# Editing a nanobody against a DUF5753 domain-containing protein

The target is a DUF5753 domain-containing protein from Streptosporangiaceae.

Target sequence: MDIRRTTVPGSGIIHHYDTRQGDHVGVMVFDDGRRALMIYDGGDADVPSHVVDLDGDEADWVAELLHSRSLADRLSAVERRLAQLIGRRS

Starting nanobody, numbered sequentially along the chain: DVQLVESGGGVVQPGGSLRLSCVASGYTSNFYFQGWYRQAPGKEREKVAHILWDGSTKYADSAKGRFTISRDESKNTVYLQMNSLRPEDTAAYYCRALDLGGLAFYWGQGTLVTVSS

The two are predicted to dock like this:
């Protein structure tokens, strides 16, 4: 998966992703904290066909769903690692 | 609220030229994308040319070498210079923009171009 960045001065940065299945998605991170999802339909790599504007709370909700491991699973992994570290004797 | 208003359409003979204008007004003036589209009777709307926020341009194959898109930011205006016009260029021409502020797409109302004797 290739990741590219486009800086839009005064507005933010677009992070472009090409998935292994050949889909082109952009995520714009605005300077003011907004996020936008940009879908490119393959006919024009420079112009999105659809744009979804997300405020910070909406973006956080979507991001949690997109994580391959839930927050609970990630916390559990940290707890297990901490238990291993605490159990070590030098 | 952004409004796009096209002008410059009309009737011209084959081989003639027209310059279309698209004036943007409203709250925001920062655009990610501005473009020209056209729709001939009985056909789907197609992109003719676009200009991006960084000034880069792209043209449909039917427009290359004959049409030029440009922008005057001081007037909030995008132009389409059309040269060597042909009857198949007859269409309603529409301006489109993607606003960076609200990330919304806008269309103009269109201006009619007729290329005939």
């Amino acid at each position: 998966m290739d990741i590219r960045r486009t800086t839009v001065p005064g507005s933010g940065i677009i992070h472009h992703y090409d998935t292994r299945q050949g889909d082109h998605v952009g995520v714009m991170v605005f300077d003011d904290g907004r996020r936008a999802l940009m879908i490119y339909d393959g006919g024009d790599a420079d112009v999105p066909s659809h744009v979804v504007d997300l405020d910070g709370d909406e973006a956080d909700w979507v991001a949690e769903l997109l994580h391959s491991r839930s927050l609970a699973d990630r916390l559990s992994a940290v707890e297990r690692r901490l238990a291993q570290l605490i159990g070590r004797r030098s | 609220d952004v409004q796009l208003v096209e002008s410059g359409g009309g009737v011209v003979q084959p081989g003639g030229s027209l310059r279309l204008s698209c004036v943007a007004s409203g709250y925001t003036s920062n655009f990610y994308f501005q473009g020209w589209y056209r729709q001939a009777p009985g056909k789907e709307r197609e992109k003719v040319a676009h200009i991006l926020w960084d000034g880069s341009t792209k043209y449909a194959d039917s427009a290359k070498g004959r049409f030029t898109i440009s922008r005057d930011e001081s007037k909030n205006t995008v132009y389409l210079q059309m040269n060597s016009l042909r009857p198949e260029d007859t269409a309603a021409y529409y301006c489109r923009a993607l606003d960076l502020g609200g990330l919304a797409f806008y269309w103009g109302q269109g201006t009619l171009v007729t290329v005939s004797s």

All structures and binding effects here are computed rather than measured, and may be mistaken.

## His50→Lys

Problem: What does His50→Lys, in the binder's CDR2, do to the starting design?

Solution: Predicted binding is essentially unchanged, so the start remains the running best. His50 rests against target Val47, whereas lysine forms salt bridges with target Asp44 and Asp46. Binder Lys47 also gains a hydrogen bond to the backbone of target Gly43, but binder Lys58 loses its bridge to Asp44. The gains and losses may simply cancel.

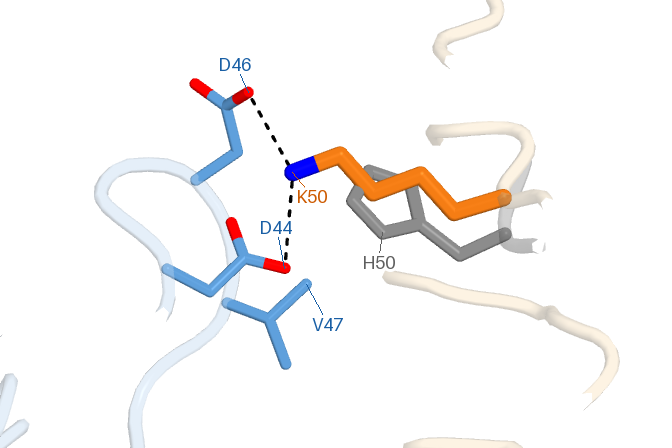
His50→Lys beside target Asp44, Asp46 and Val47, with the old side chain gray, the new one orange and target residues blue. Only one of the repeated predictions is pictured each time, with dashes for its possible hydrogen bonds; the discussion ignores those that don't recur across predictions.

## Lys58→Arg

Problem: How does Lys58→Arg, which keeps a positive charge in CDR2, compare?

Solution: Computed binding stays about level, and the edit is not kept. Lysine bridges to target Asp44 and Asp46, while arginine engages only Asp46. A hydrogen bond from binder His50 to Asp46 appears as one from binder Tyr32 to its backbone disappears. Either long, positive side chain seems to suit this acidic loop.

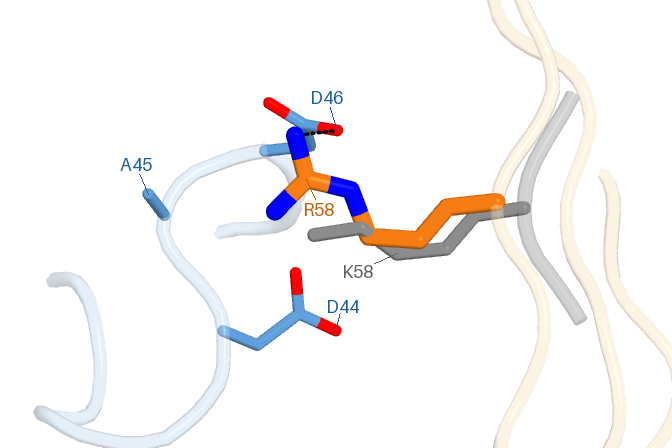
Lys58→Arg with target Asp44, Ala45 and Asp46.

## Lys58→His + Leu100→Val

Problem: What happens with Lys58→His in CDR2 and Leu100→Val in CDR3?

Solution: The modelled interaction gets weaker, and the start stays in place. Histidine, shorter and mostly uncharged, gives up the salt bridges to target Asp44 and Asp46 and finds no lasting partner. Valine still touches target Val8 but no longer reaches Met28. Either loss could be responsible.

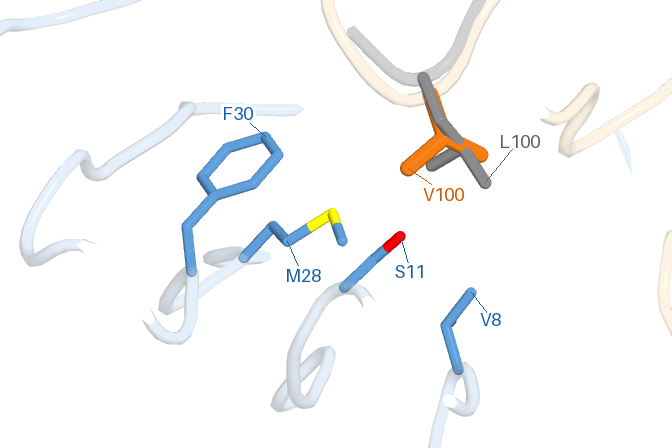
Leu100→Val with target Val8, Ser11, Met28 and Phe30.

## Trp53→Thr + Gly101→Leu

Problem: How does the binder respond to Trp53→Thr in CDR2 and Gly101→Leu in CDR3?

Solution: Predicted binding is reduced, so both edits are dropped. Trp53 lies across the target from Thr6 to Pro9, and the Gly101 backbone hydrogen-bonds to target Arg34. The variant has no reliable pose to inspect. Threonine offers far less surface than tryptophan, a plausible cost, but leucine may contribute too.

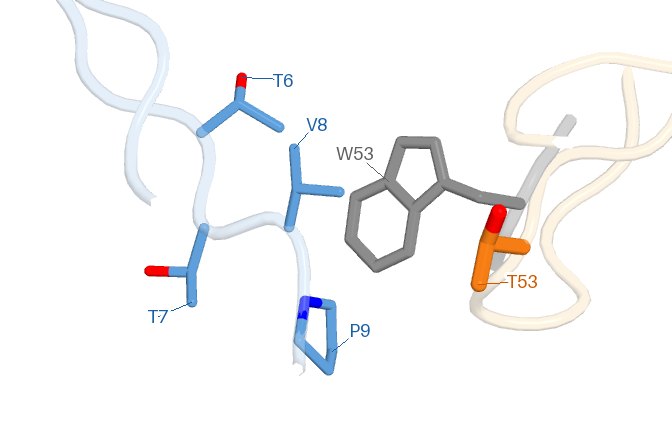
Trp53→Thr with target Thr6, Thr7, Val8 and Pro9.

## Trp53→Phe + Leu98→Phe

Problem: What comes of Trp53→Phe in CDR2 together with Leu98→Phe in CDR3?

Solution: Computed binding goes up, and this design becomes the running best. Phe53 gives up target Thr7 but still covers Thr6, Val8 and Pro9. Phe98 keeps leucine's contacts with target Pro48 and Val51 and adds Met38. Nearby, binder His50 trades target Val47 for a hydrogen bond to Asp46, and binder Tyr32 lets go of Asp46 and Pro48. Fuller coverage of a nonpolar patch may explain the gain, though neither edit is tested alone.

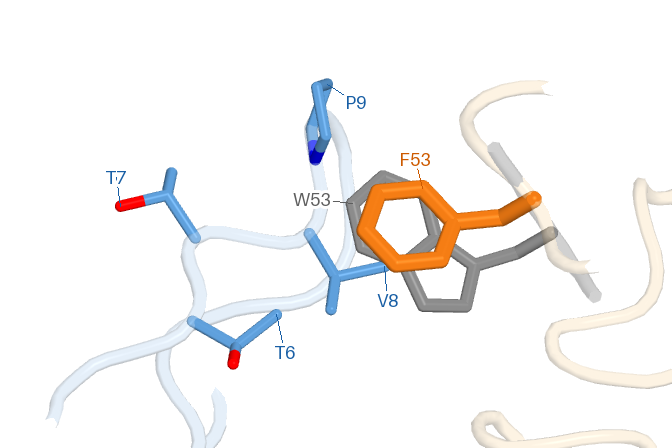
Trp53→Phe with target Thr6, Thr7, Val8 and Pro9.

## Phe98→Gly + Leu103→Lys

Problem: Where do Phe98→Gly + Leu103→Lys, both in CDR3, take the design?

Solution: Predicted binding falls sharply, and neither edit stays. In the running best, Phe98 covers target Met38, Pro48 and Val51, while Leu103 meets Phe30, Ala36, Val51 and Asp53. The variant cannot be placed with confidence. Removing a ring and putting a charge on a mostly nonpolar surface could each be costly, even with target Asp53 nearby.

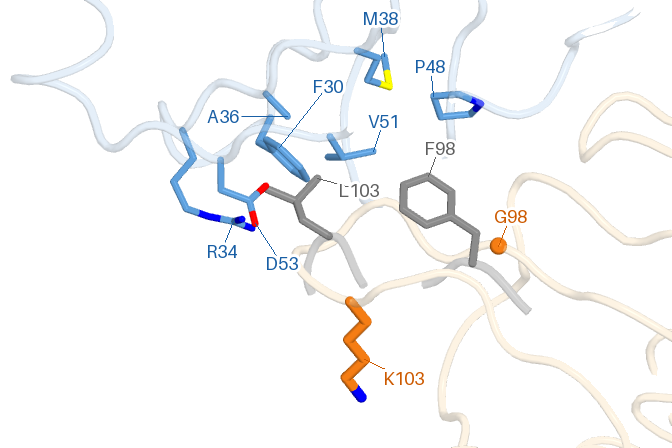
Phe98→Gly + Leu103→Lys with target Phe30, Ala36, Met38, Pro48, Val51 and Asp53.

## Leu100→Gly + Phe105→Arg

Problem: What is the effect of the CDR3 pair Leu100→Gly + Phe105→Arg?

Solution: The modelled interaction becomes much weaker, and the running best stands. Leu100 sits against target Val8 and Met28, and Phe105 against Val47, Pro48 and Val51. No trustworthy pose emerges for the variant. All those partners are hydrophobic, so both a missing side chain and a charged one are plausible poor fits.

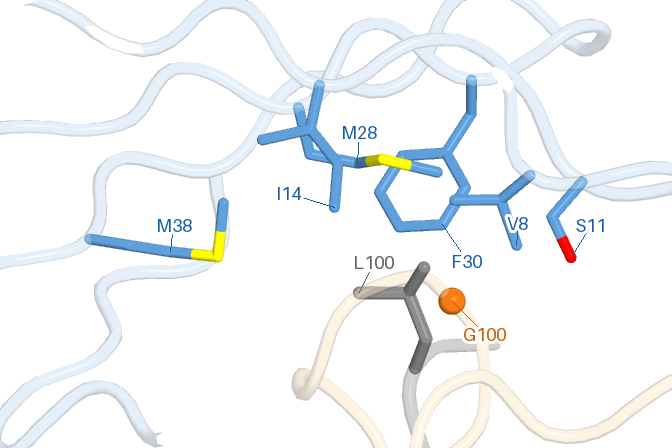
Leu100→Gly with target Val8, Ile14, Met28, Phe30 and Met38.

## Leu100→Asn

Problem: What does Leu100→Asn do on its own in CDR3?

Solution: Computed binding goes down steeply, so the edit is discarded. Asparagine is close to leucine in size, but its amide needs hydrogen-bond partners that the side chains of target Val8 and Met28 cannot readily supply. The pose becomes uncertain, yet this single edit suggests that the position needs nonpolar chemistry.

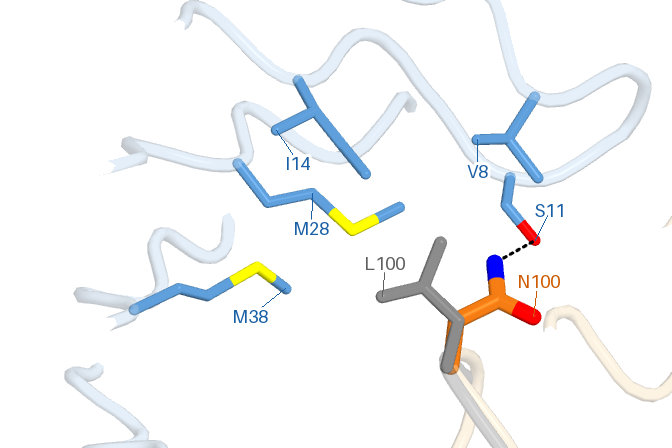
Leu100→Asn with target Val8, Ser11, Ile14, Met28 and Met38.

## Leu100→Ile

Problem: How does Leu100→Ile fare at the same CDR3 position?

Solution: Predicted binding is improved, making this the new running best. Isoleucine keeps leucine's contacts with target Val8 and Met28 and adds Ile14 and Met38. It has the same size and hydrophobic character but branches closer to the backbone, a shape that appears to fit the patch more fully in this design.

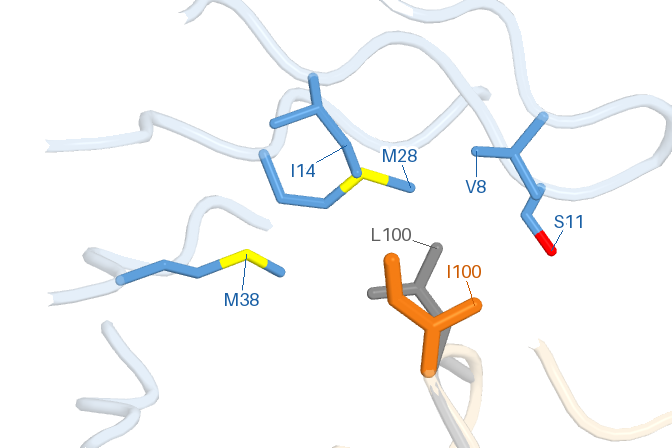
Leu100→Ile with target Val8, Ser11, Ile14, Met28 and Met38.

## Tyr32→Ala

Problem: What follows from Tyr32→Ala in the binder's CDR1?

Solution: Computed binding drops a long way, and tyrosine is retained. Its ring lies against target Val8 and Ile14, while alanine makes no persistent contact. Binder Ile100 loses those same target residues, which suggests that Tyr32 both touches the target and helps hold CDR3 against it.

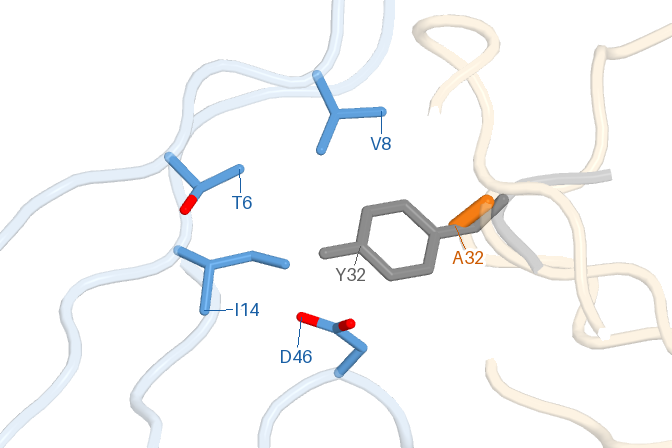
Tyr32→Ala with target Thr6, Val8, Ile14 and Asp46.

## Phe33→Leu + Leu52→Pro

Problem: How do Phe33→Leu in CDR1 and Leu52→Pro in CDR2 play out?

Solution: Predicted binding is greatly reduced, and both edits are set aside. Phe33 contacts target Val47 and Leu52 contacts Asp46, but the variant's position on the target is unresolved. Proline could distort the CDR2 backbone, and leucine may not fill the space of a ring. Their effects cannot be separated.

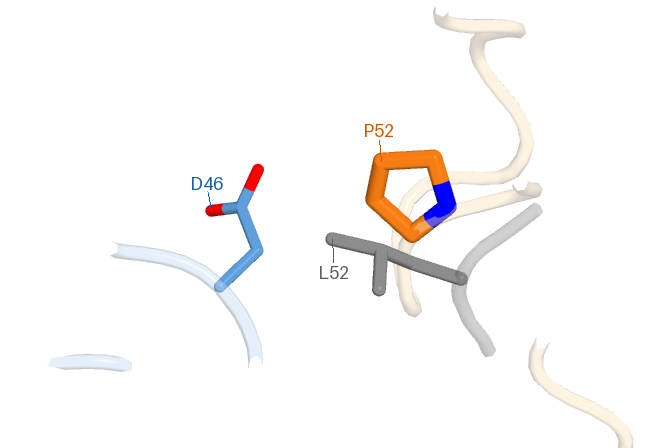
Leu52→Pro near target Asp46, with the variant laid onto the earlier design's pose.

## Leu103→Ile

Problem: What does Leu103→Ile change in CDR3?

Solution: The modelled interaction gets weaker, so leucine stays. Isoleucine preserves the contacts with target Phe30, Val51 and Asp53 but loses Ala36. The swap that helps at binder position 100 does not transfer here, perhaps because branching next to the backbone suits this surface less well.

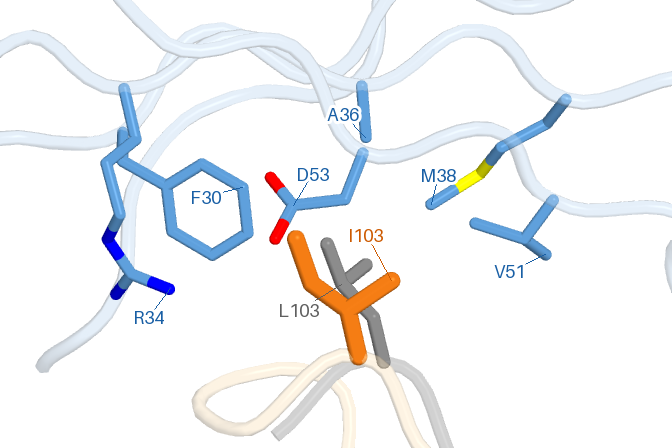
Leu103→Ile with target Phe30, Ala36, Val51 and Asp53.

## Phe33→Tyr + Gly101→Glu

Problem: What results from Phe33→Tyr in CDR1 and Gly101→Glu in CDR3?

Solution: Computed binding goes up, and both edits join the running best. Tyr33 keeps the ring's contact with target Val47, adds Asp46 and hydrogen-bonds to Asp44. Glu101 retains glycine's backbone hydrogen bond to target Arg34, while adding a salt bridge to it and a hydrogen bond to Ser11. Each edit finds polar partners without giving up an existing contact, so either or both may drive the gain.

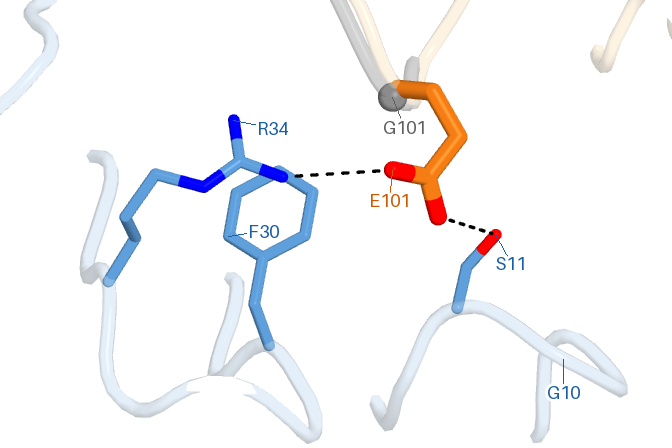
Gly101→Glu with target Gly10, Ser11, Phe30 and Arg34.

## Ile100→Leu

Problem: What does Ile100→Leu, restoring the original CDR3 residue, do now?

Solution: Predicted binding is about the same, and Ile100 is carried forward. Leucine loses target Met38 but holds Val8, Ile14 and Met28, while binder Glu101 picks up target Phe30. Leucine now reaches Ile14, as it did not earlier, so isoleucine's advantage may depend on the surrounding residues.

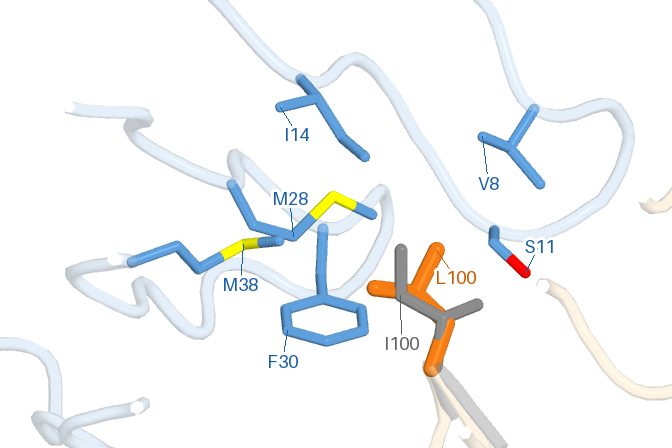
Ile100→Leu with target Val8, Ile14, Met28, Phe30 and Met38.

## Phe98→Asp + Phe105→Leu

Problem: How does CDR3 respond to Phe98→Asp + Phe105→Leu?

Solution: The modelled interaction is far weaker, and the running best keeps both rings. They share target Pro48 and Val51, and Phe98 also touches Val47. The variant yields no dependable pose. Burying aspartate's charge against these residues is a likely penalty, although the smaller leucine may also cost something.

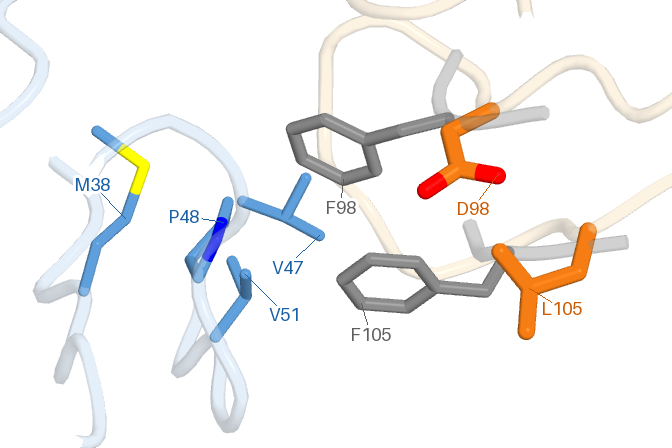
Phe98→Asp + Phe105→Leu with target Met38, Val47, Pro48 and Val51.

## Leu103→Val

Problem: Where does Leu103→Val in CDR3 leave the design?

Solution: Computed binding goes down, and the edit is not adopted. Valine keeps leucine's current contacts with target Phe30, Ala36 and Asp53 and even adds Val51, while binder Phe98 shifts from target Val47 to Met38. These contacts do not explain the decline. Valine and isoleucine both branch next to the backbone, a feature this position may disfavor.

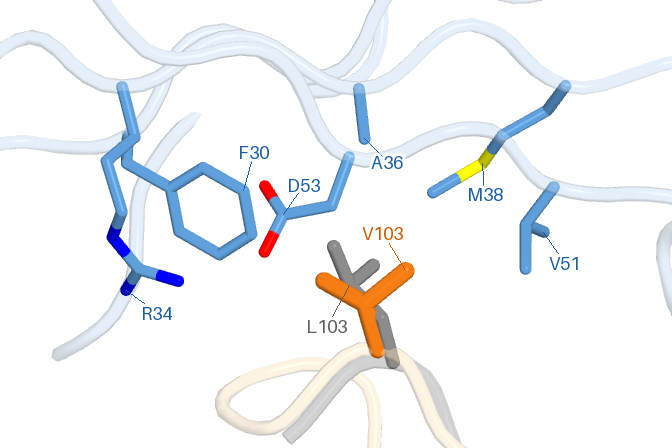
Leu103→Val with target Phe30, Ala36, Val51 and Asp53.

## Tyr32→Ser

Problem: What happens when Tyr32→Ser puts a small polar residue in CDR1?

Solution: Predicted binding is reduced, so Tyr32 remains. Serine has no stable contact with the target, and binder Ile100 again separates from target Val8 and Ile14, where the tyrosine also sits. The pattern matches alanine's, though the decline is smaller. A hydroxyl alone apparently cannot stand in for the ring.

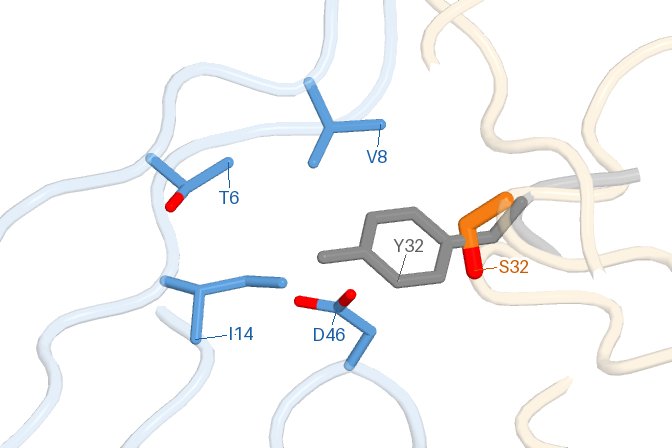
Tyr32→Ser with target Thr6, Val8, Ile14 and Asp46.

## Phe53→Leu + Phe105→Trp

Problem: What comes of Phe53→Leu in CDR2 with Phe105→Trp in CDR3?

Solution: The modelled interaction weakens, and neither edit is kept. Leu53 loses target Thr6 and only grazes Val8 and Pro9. Trp105 keeps target Pro48 and Val51, hydrogen-bonds to the Pro48 backbone and extends to the target's Ser49 and His50. Losing the ring at binder position 53 may outweigh those additions, but tryptophan is not tested alone.

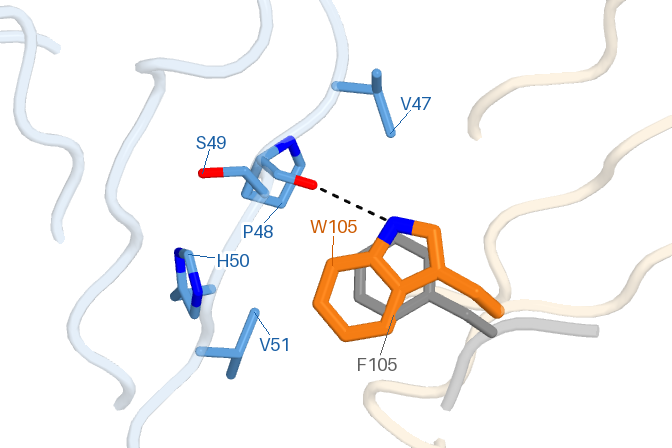
Phe105→Trp with target Val47, Pro48, Ser49, His50 and Val51.

## Tyr32→Arg + Leu103→Trp

Problem: How do Tyr32→Arg in CDR1 and Leu103→Trp in CDR3 compare with the running best?

Solution: Predicted binding is much reduced, and both edits are left behind. The model cannot settle on a pose. Arginine brings a charge where tyrosine meets target Val8 and Ile14, and tryptophan may be too bulky for leucine's place by target Phe30, Ala36 and Asp53. Either could disrupt the fit.

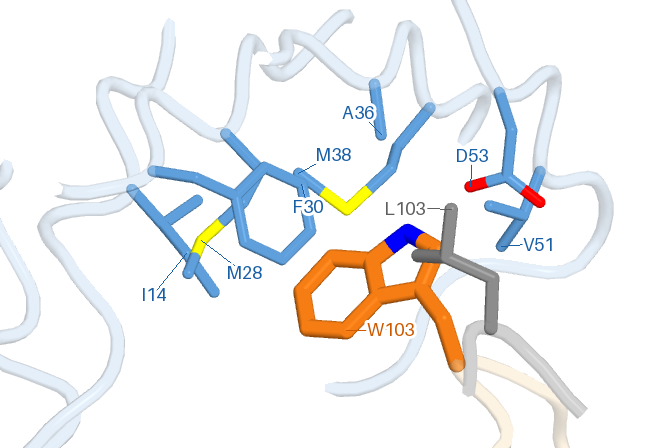
Leu103→Trp with target Ile14, Met28, Phe30, Ala36, Met38, Val51 and Asp53.

## The final design

The best design overall carries Phe33→Tyr + Trp53→Phe + Leu98→Phe + Ile100 in place of Leu100, together with Gly101→Glu. Its predicted binding is greatly improved over the start, and its interface is modelled with confidence.

Final sequence: DVQLVESGGGVVQPGGSLRLSCVASGYTSNFYYQGWYRQAPGKEREKVAHILFDGSTKYADSAKGRFTISRDESKNTVYLQMNSLRPEDTAAYYCRAFDIEGLAFYWGQGTLVTVSS

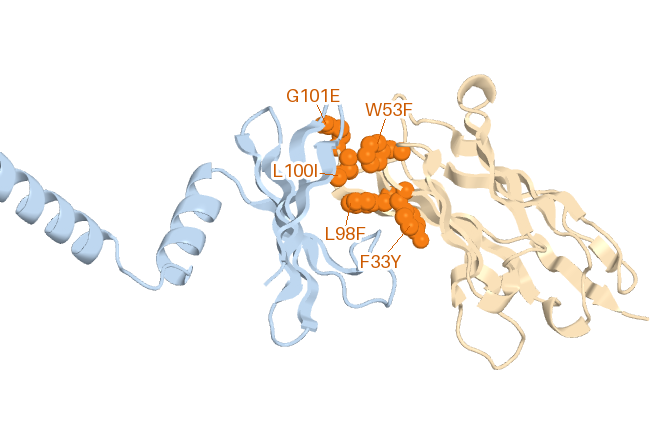
The whole final complex, with the target pale blue, the binder pale orange and the side chains that differ from the start as orange spheres.

## What this target wants from a binder

The predictions favor a hydrophobic center with matched polar contacts around it. Single edits give the clearest guidance. Binder Tyr32 covers target Val8 and Ile14 and appears to support position 100, which needs isoleucine or leucine against target Val8, Ile14 and Met28. At binder position 103, leucine is preferred over isoleucine or valine beside target Phe30 and Ala36.

Paired edits, with less certainty, favor aromatic rings at binder position 53, over target Thr6, Val8 and Pro9, and at 98 and 105, over target Pro48 and Val51. They also favor binder Tyr33 facing target Asp44 and binder Glu101 facing target Arg34 and Ser11. Binder Lys47, His50, Leu52 and Lys58 complete the contacts with the target's acidic loop, where lysine at 50 or arginine at 58 makes little predicted difference.

The predictions argue against small side chains at binder position 32 and asparagine at 100. Designs that put glycine or a charge into the hydrophobic center, or proline at 52, also fare poorly, although each includes another edit.